# Antibody Fv mutants against a branched-chain amino acid ABC transporter substrate-binding protein

The target is a branched-chain amino acid ABC transporter substrate-binding protein from Bacillota.

Target sequence (residues cited without a prefix): MSVIEKDKIDGIGKSKSNKELLFLITDHLDWSDERYHLVTLQDKINSYVLYIETEQFKEIYTDDEFDFFTIEIHFKYPIIEKCSQFLDVVAKQLGQYDIKISAQTN

Starting Fv (prefixes H: and L:, each chain numbered sequentially): VH: QVQLQESGPGLVKPSETLSLTCTVSGFSISKDLWHWVRQAPGKGLEWLGVIGRSGSTNYNTPFTSRLTISVDTSKNQFSLKLSSVTAADTAVYYCARNDRFMNIHWGQGTLVTVSS VL: EIVLTQSPDFQSVTPKEKVTITCRASQSLFLFLHWYQQKPDQSPKLLIKHAYQLVSGIPSRFSGSGSGTDFTLTINSLEAEDAATYYCQQTYSDEWTFGQGTKLEIK

Backbone model:
């Protein structure tokens, strides 16, 4: 499962604190088409936000209460500056709704 | 469903304070972001500021010395105060809800005229 | 301040024709550009968010494209009810700004 499959969750799990619900995005795209990559990533993030808003995670975590949510993005290719700037804005906007963004290259 | 209604005096004298209230029905004001935007007659849209869930505010830079946005959660209302008004502040004033999907929902707007 | 410049300021158009409105930003917005329609004596109505996302309930003849500094709103096969003023708006910055508007009238 990966960033191009916007209707699927690549990974989900509770953090050690049990106050955070973690979502994984696996991003295997290179940066040859930057606009396509950013659009694809935005669509995937929006799909996770909808999943959180509609509380679909309660089908799995029926008795849990979470204080916040984190969308963790794992990039196959090095994160370019434009993507970092894009994610900074996304993180600021979603942070106002207790949704955090983190990103790493592996 | 969710409705936003602006209210306040339609006429304000120069140098006085313009005061408006937006009443929110069908949704808790404590959950989203709440904006004020204005439009001078025959002109474009001008963003004034926002108040967030914690009561934190961000104002458009030219207005920082004159503008106060506040929230009253017990009445499900948020308010605009603009001090030291001039004729340049004559506009239709809109309140707006910014939801978590980046949709913007607008009130109907209220005309405020600044005149002697 | 992020300046948004729309083109054209005004256009008189024939029904059924394709209409294109552009918005140019003074700096890169990535995808954080939105389009509004405002009819006389009405509130602004969000049409397109994030450059390309059609808002629920908006007719499919409306579409958006672009990224960075150059954005386009397209109306494929104009309807009489589309006579309005159109604004672009950015949310890249914490301080929103709007374009000056584009007025469409029907011939």
């Amino acid at each position: 499962m990966s960033v191009i499959e916007k209707d699927k969750i690549d990974g989900i799990g509770k953090s050690k604190s049990n106050k955070e619900l973690l979502f994984l995005i696996t991003d295997h795209l290179d940066w040859s088409d930057e606009r396509y990559h950013l659009v694809t990533l935005q669509d995937k993030i929006n799909s996770y936000v909808l999943y959180i808003e509609t509380e679909q995670f309660k089908e799995i975590y029926t008795d849990d209460e979470f204080d916040f949510f984190t969308i963790e993005i794992h990039f196959k290719y090095p994160i370019i500056e434009k993507c970092s700037q894009f994610l900074d804005v996304v993180a600021k906007q979603l942070g106002q709704y207790d949704i955090k963004i983190s990103a790493q290259t592996n | 469903q969710v409705q936003l209604q602006e209210s306040g005096p339609g006429l304000v004298k120069p140098s006085e304070t313009l005061s408006l209230t937006c009443t929110v029905s069908g949704f808790s004001i404590s959950k989203d972001l709440w904006h004020w935007v204005r439009q001078a007659p025959g002109k474009g849209l001008e963003w004034l500021g926002v108040i967030g869930r914690s009561g934190s505010t961000n104002y458009n830079t030219p207005f920082t010395s004159r503008l106060t946005i506040s929230v009253d959660t017990s009445k499900n209302q948020f308010s605009l105060k603009l001090s030291s008004v001039t004729a340049a502040d004559t506009a239709v004033y809109y309140c707006a809800r910014n939801d978590r999907f980046m949709n913007i929902h607008w009130g109907q707007g209220t005309l405020v005229t600044v005149s002697s | 301040e992020i300046v948004l410049t729309q083109s054209p300021d005004f256009q008189s158009v024939t029904p059924k024709e394709k209409v294109t409105i552009t918005c140019r930003a003074s700096q890169s917005l990535f995808l954080f550009l939105h389009w509004y329609q405002q009819k006389p004596d009405q509130s602004p109505k969000l049409l397109i968010k994030h450059a390309y996302q059609l808002v629920s309930g908006i007719p499919s003849r409306f579409s958006g494209s672009g990224s960075g500094t150059d954005f386009t709103l397209t109306i494929n096969s104009l309807e009489a009810e589309d006579a309005a003023t159109y604004y672009c708006q950015q949310t890249y910055s914490d301080e929103w700004t709007f374009g000056q508007g584009t007025k469409l009238e029907i011939k």

All structures and outcomes here come from computational prediction, and none is measured.

## 1. H:L33->D

H:L33, in CDR-H1, rests against target Q96 and Y97. With aspartate there, affinity is estimated to be far lower than that of the starting design, which remains the baseline. The mutant cannot be placed reliably on the target, so its contacts are unknown. Pressing a carboxylate against a tyrosine ring is probably costly.

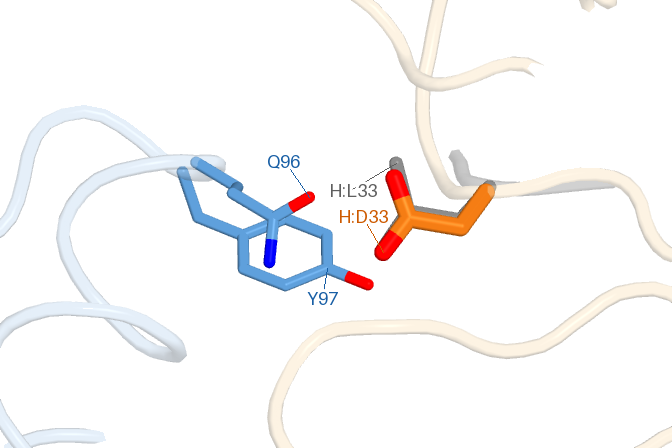
H:L33->D laid onto the baseline pose beside Q96 and Y97, with the old side chain gray, the new one orange and target residues blue. The close-ups each come from a single predicted structure, whose polar contacts are dashed; the discussion ignores those that don't recur across predictions.

## 2. L:F32->K

The ring of L:F32, in CDR-L1, lies on a helical patch formed by F86, V89, V90 and Q93. The lysine mutant is predicted to engage the target much less strongly than the baseline. Again no trustworthy pose emerges, but this largely hydrophobic patch presumably offers little compensation for burying a charge.

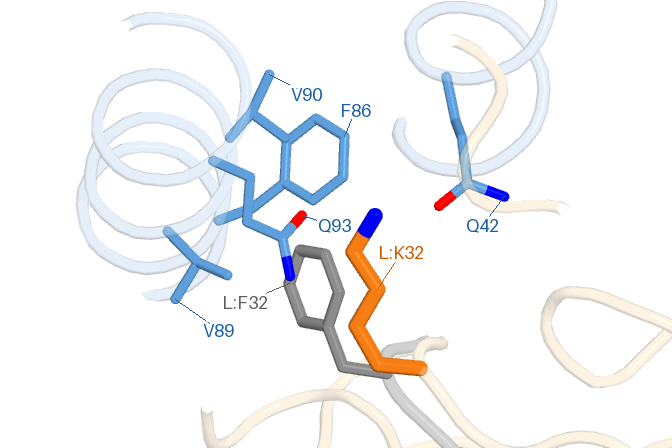
L:F32->K with target F86, V89, V90 and Q93.

## 3. H:R100->P

In CDR-H3, H:R100 lies against E53 and Y97 and forms a salt bridge with E53. Proline is predicted to be highly beneficial for binding, and this mutant becomes the baseline. The salt bridge is gone, yet the ring still touches E53 and Y97. I infer that nonpolar packing is worth more here than an ion pair made by a long, flexible side chain.

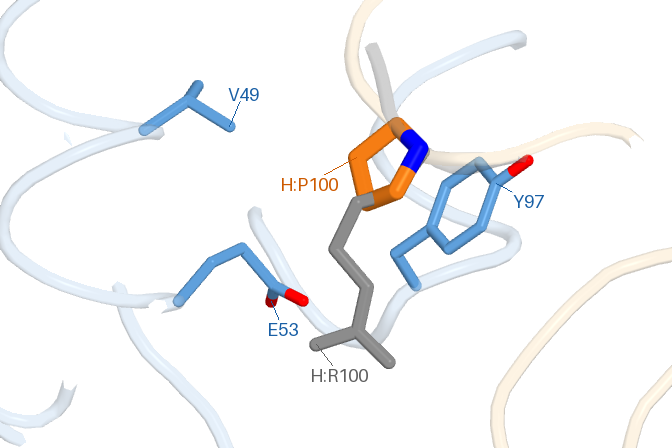
H:R100->P with target V49, E53 and Y97.

## 4. H:N98->D

H:N98, also in CDR-H3, hydrogen-bonds to Y97 through its backbone. For aspartate, the computed binding verdict is strongly unfavorable, so asparagine stays. The backbone bond survives, H:P100 reaches V49, and L:Q53 gains a hydrogen bond to D43. These contacts don't explain the loss, though the new charge may be poorly accommodated within the loop.

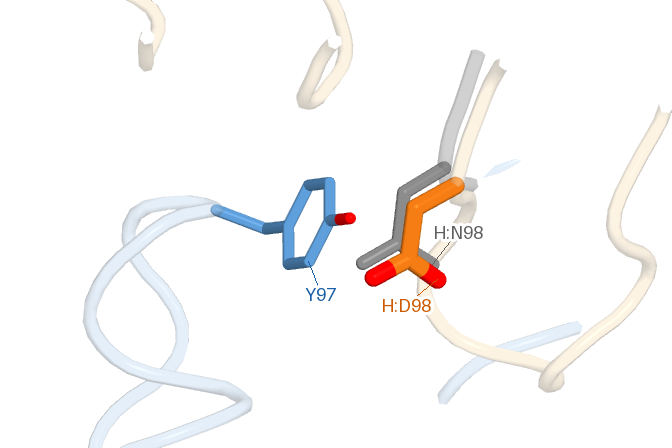
H:N98->D with target Y97.

## 5. H:L33->N

This change puts a neutral amide where H:L33 meets Q96 and Y97. It yields a binder expected to grip the target far less firmly than the baseline. The asparagine hydrogen-bonds to both residues, while L:L31 picks up Q42 and L:Q53 bonds to D43. Taken with the aspartate result, this suggests that leucine's hydrophobic surface is what matters. The new hydrogen bonds may merely replace bonds to water.

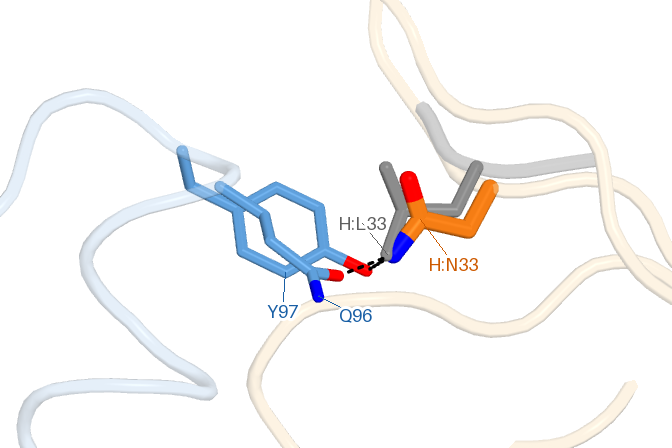
H:L33->N with target Q96 and Y97.

## 6. L:Y52->M

L:Y52, in CDR-L2, leans on V39 and hydrogen-bonds to Q42 and D43. Computationally, the methionine mutant binds less favorably than the baseline. It keeps V39 but gives up the hydrogen bonds, and L:H50 loses Q42. In the heavy chain, H:R53 bonds to the Y97 backbone, H:P100 reaches V49, and H:D32 nears the like-charged E53. The missing hydroxyl is a plausible cause of the decline.

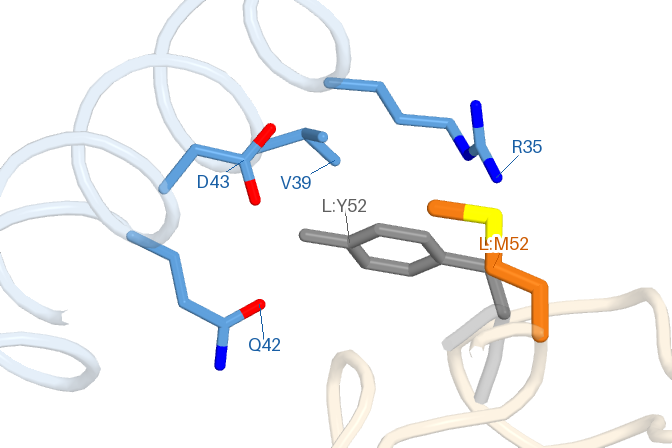
L:Y52->M with target R35, V39, Q42 and D43.

## 7. L:Y52->R

The same tyrosine, with its contacts to V39, Q42 and D43, now becomes arginine. Affinity is estimated to be lower than the baseline's, so tyrosine stays. The arginine touches V39 and forms a salt bridge with D43, and H:R53 again finds the Y97 backbone. However, the new charge sits near target R35, where repulsion may offset the ion pair. A neutral, hydrogen-bonding ring seems better suited to this mixed surface.

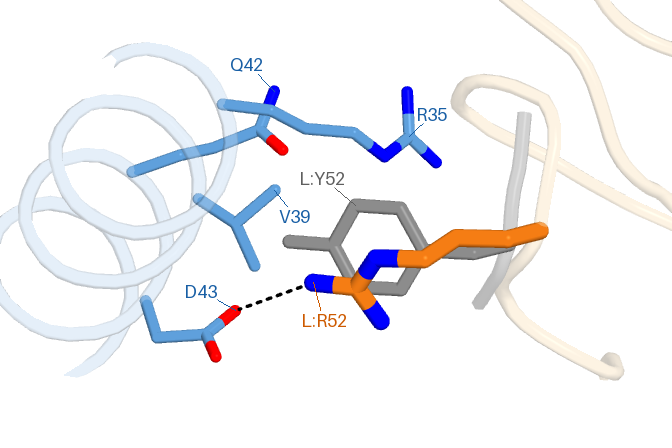
L:Y52->R with target R35, V39, Q42 and D43.

## 8. L:F30->I

In the current baseline, L:F30 of CDR-L1 contacts K82 and Q85. The isoleucine mutant is modelled as engaging the target much more strongly, and it becomes the baseline. Isoleucine keeps those neighbours and also reaches F86. The smaller, branched side chain probably sits more snugly against the helix than the flat ring does.

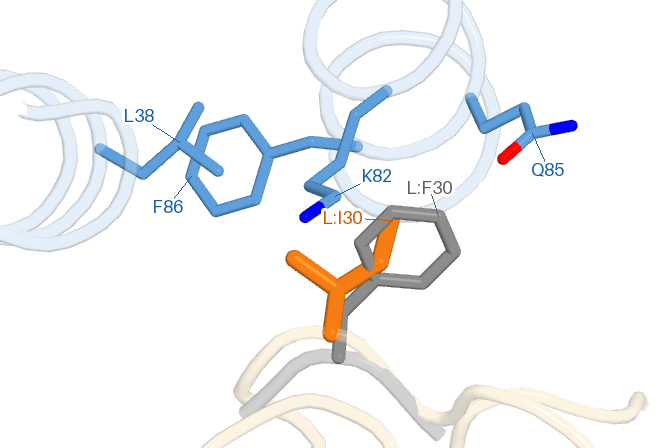
L:F30->I with target L38, K82, Q85 and F86.

## 9. L:F32->W

Here a larger aromatic replaces L:F32, which covers F86, V89 and V90. The change is predicted to be detrimental to binding relative to the baseline. Tryptophan retains the patch and adds both packing and a hydrogen bond with Q93, so the contacts alone don't account for the result. The indole may be too bulky to fit without strain.

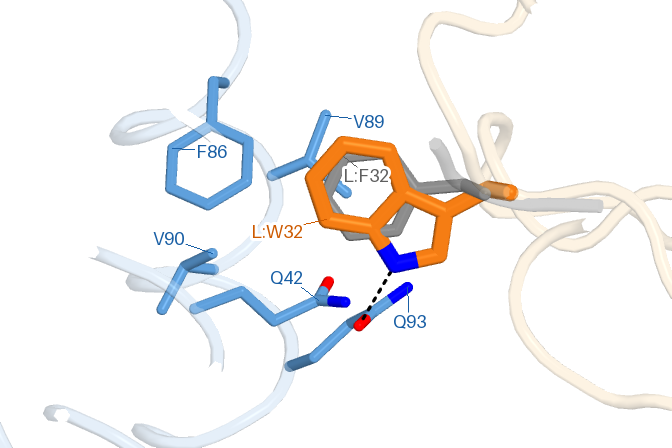
L:F32->W with target F86, V89, V90 and Q93.

## 10. H:P100->N

H:P100 sits against E53 and Y97. For asparagine, the predicted verdict on binding is strongly unfavorable, and proline is kept. The amide still touches Y97 but loses E53. Like arginine, it brings a polar group to a site that appears to prefer hydrocarbon.

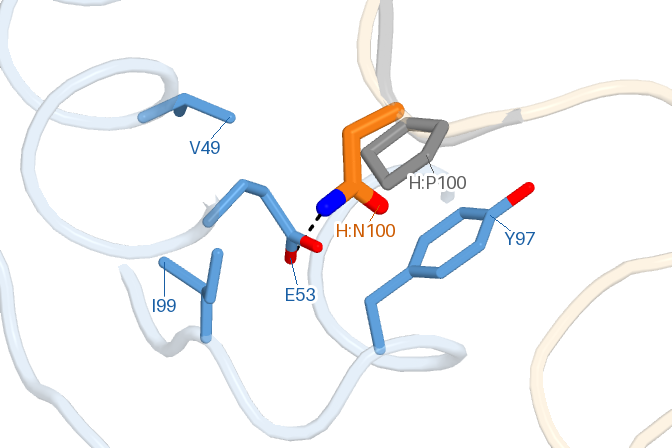
H:P100->N with target V49, E53, Y97 and I99.

## 11. L:F32->N

A small polar side chain now takes the place of L:F32 over F86, V89 and V90. The resulting binder is expected to hold the target far less firmly than the baseline. Asparagine only grazes V89 and Q93. Alongside lysine and tryptophan, it points to a need for a nonpolar group of about phenylalanine's size.

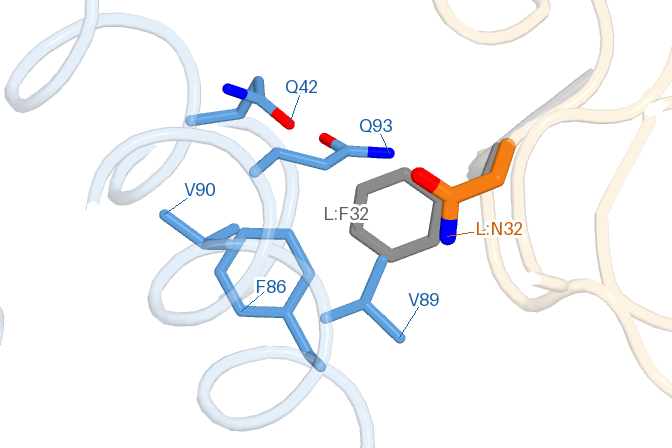
L:F32->N with target F86, V89, V90 and Q93.

## 12. H:F101->L

H:F101, in CDR-H3, lies along a helix at V49, L50 and E53. Computationally, the leucine mutant binds more favorably than the baseline and replaces it. Leucine keeps V49 and L50 and trades E53 for N46. Meanwhile H:P100 gains V49, H:R53 bonds to the Y97 backbone, and H:D32 approaches the like-charged E53. The smaller hydrophobe may let the loop settle better against the helix.

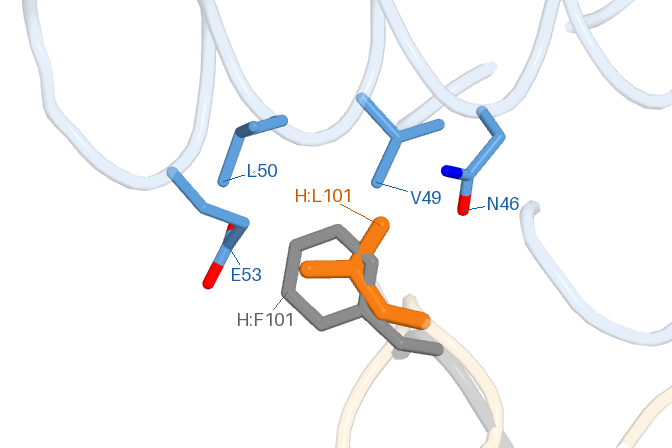
H:F101->L with target N46, V49, L50 and E53.

## 13. L:L31->P

L:L31, in CDR-L1, makes hydrophobic contact with target L38 and V39. The proline mutant's estimated affinity is far below the baseline's. Proline touches F86 instead. L:Y52 gains a hydrogen bond to Q42 but loses its bond to the V39 backbone and its packing against D43, and L:S67 leaves R35. Proline probably lacks leucine's reach and may also distort the loop.

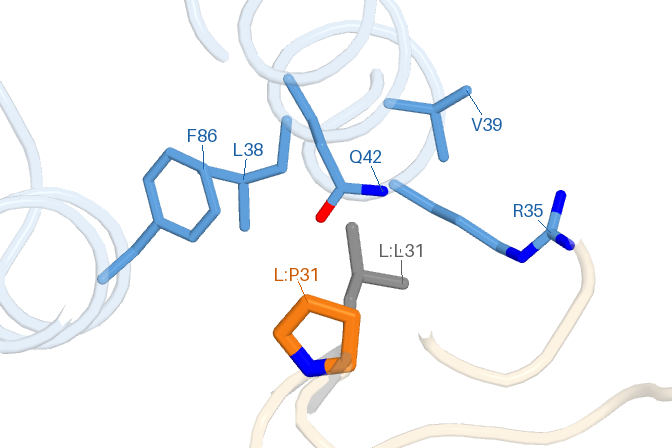
L:L31->P with target R35, L38, V39, Q42 and F86.

## 14. L:Q53->N

L:Q53, in CDR-L2, only brushes Q42, D43 and N46. The asparagine mutant is predicted to engage the target about as strongly as the baseline, which is retained. The shorter amide keeps just a glancing contact with N46, so there is apparently little to lose here.

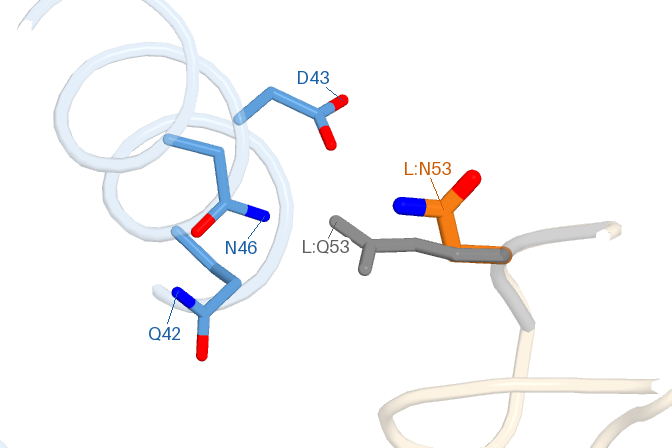
L:Q53->N with target Q42, D43 and N46.

## 15. H:P100->M

H:P100 now contacts V49, E53 and Y97. Methionine is expected to be neutral for binding, and proline stays. The new side chain meets the same residues. H:L101 loses N46 and L:D94 loses its packing against K92, while H:D32 moves away from E53. Since a flexible hydrophobe does about as well, nonpolar character probably matters more here than proline's rigidity.

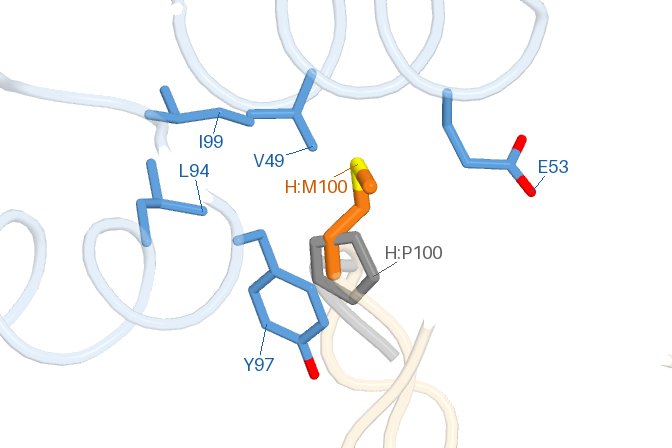
H:P100->M with target V49, E53, L94, Y97 and I99.

## 16. L:Q53->K

This change adds a positive charge at L:Q53, on the fringe of Q42, D43 and N46. The computed binding verdict is neutral, and the baseline stands. Lysine ends up near target K6 with no evident penalty, perhaps because solvent screens the like charges at the rim.

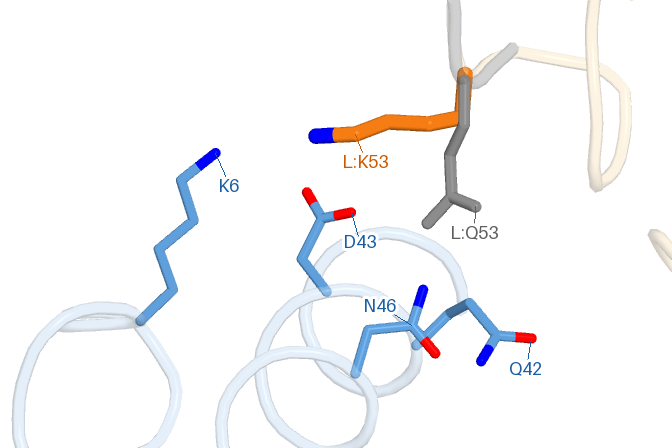
L:Q53->K with target K6, Q42, D43 and N46.

## 17. L:T91->N

L:T91, in CDR-L3, uses its backbone to hydrogen-bond with Q93. Asparagine yields a binder predicted to grip about as firmly as the baseline, so threonine remains. The bond persists, and L:F32 gains contact with Q93. The swap is presumably tolerated because the main chain makes the interaction.

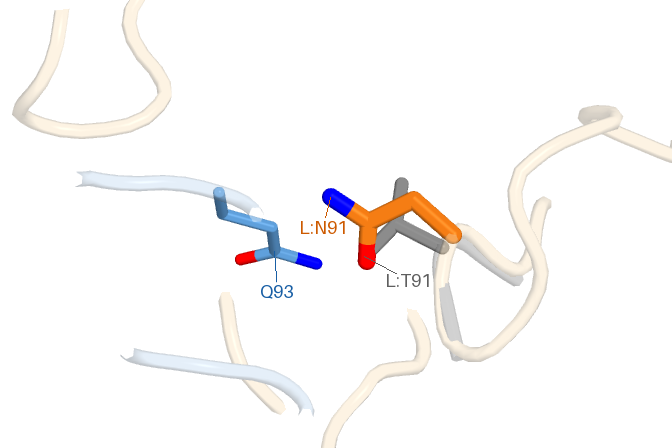
L:T91->N with target Q93.

## 18. H:R53->Y

H:R53, in CDR-H2, lies against Y97, bonds to its backbone and forms a salt bridge with target D98. Computationally, the tyrosine mutant binds comparably to the baseline and is not carried forward. A hydrogen bond to D98 replaces all of arginine's contacts, which suggests that the salt bridge is dispensable.

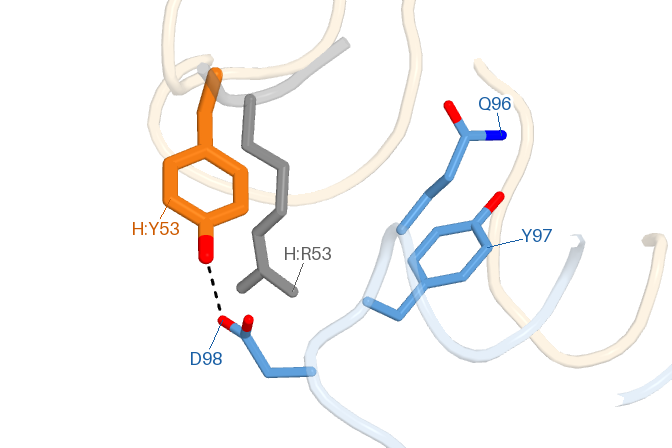
H:R53->Y with target Q96, Y97 and D98.

## What this target wants from a binder

The best design carries H:R100->P, L:F30->I and H:F101->L. It is predicted to bind far better than the start, with a confidently modelled interface.

Final sequence: VH: QVQLQESGPGLVKPSETLSLTCTVSGFSISKDLWHWVRQAPGKGLEWLGVIGRSGSTNYNTPFTSRLTISVDTSKNQFSLKLSSVTAADTAVYYCARNDPLMNIHWGQGTLVTVSS VL: EIVLTQSPDFQSVTPKEKVTITCRASQSLILFLHWYQQKPDQSPKLLIKHAYQLVSGIPSRFSGSGSGTDFTLTINSLEAEDAATYYCQQTYSDEWTFGQGTKLEIK

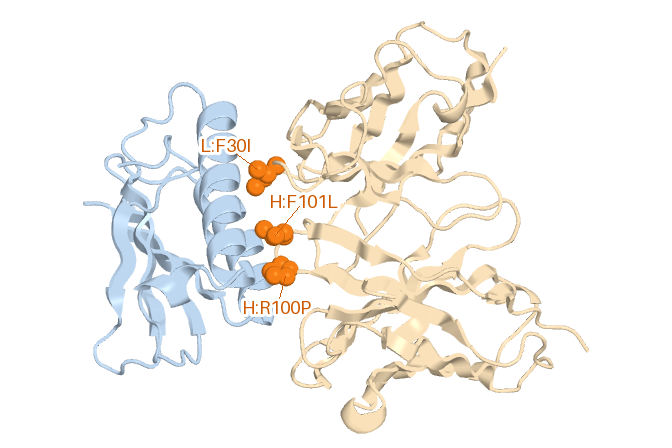
The final complex, with the target pale blue, the binder pale orange and the side chains that differ from the start as orange spheres.

The predictions favor well-fitted hydrophobic side chains in two regions. In CDR-L1, that means isoleucine at L:30 against K82, Q85 and F86, leucine at L:31 against L38 and V39, and phenylalanine at L:32 over F86, V89 and V90. In the heavy chain, it means leucine at H:33 on Q96 and Y97, proline or methionine at H:100 among V49, E53 and Y97, and leucine at H:101 beside N46, V49 and L50.

Among the polar positions, they favor tyrosine at L:52, which both covers V39 and hydrogen-bonds to D43, and asparagine over aspartate at H:98. L:53, L:91 and H:53 tolerate the changes tried.

They disfavor charged or polar side chains at H:33, H:100 and L:32, proline at L:31, and extra aromatic bulk at L:30, L:32 and H:101. On this surface, an added hydrogen bond or salt bridge is a poor guide to predicted binding, and nonpolar fit appears to count for more.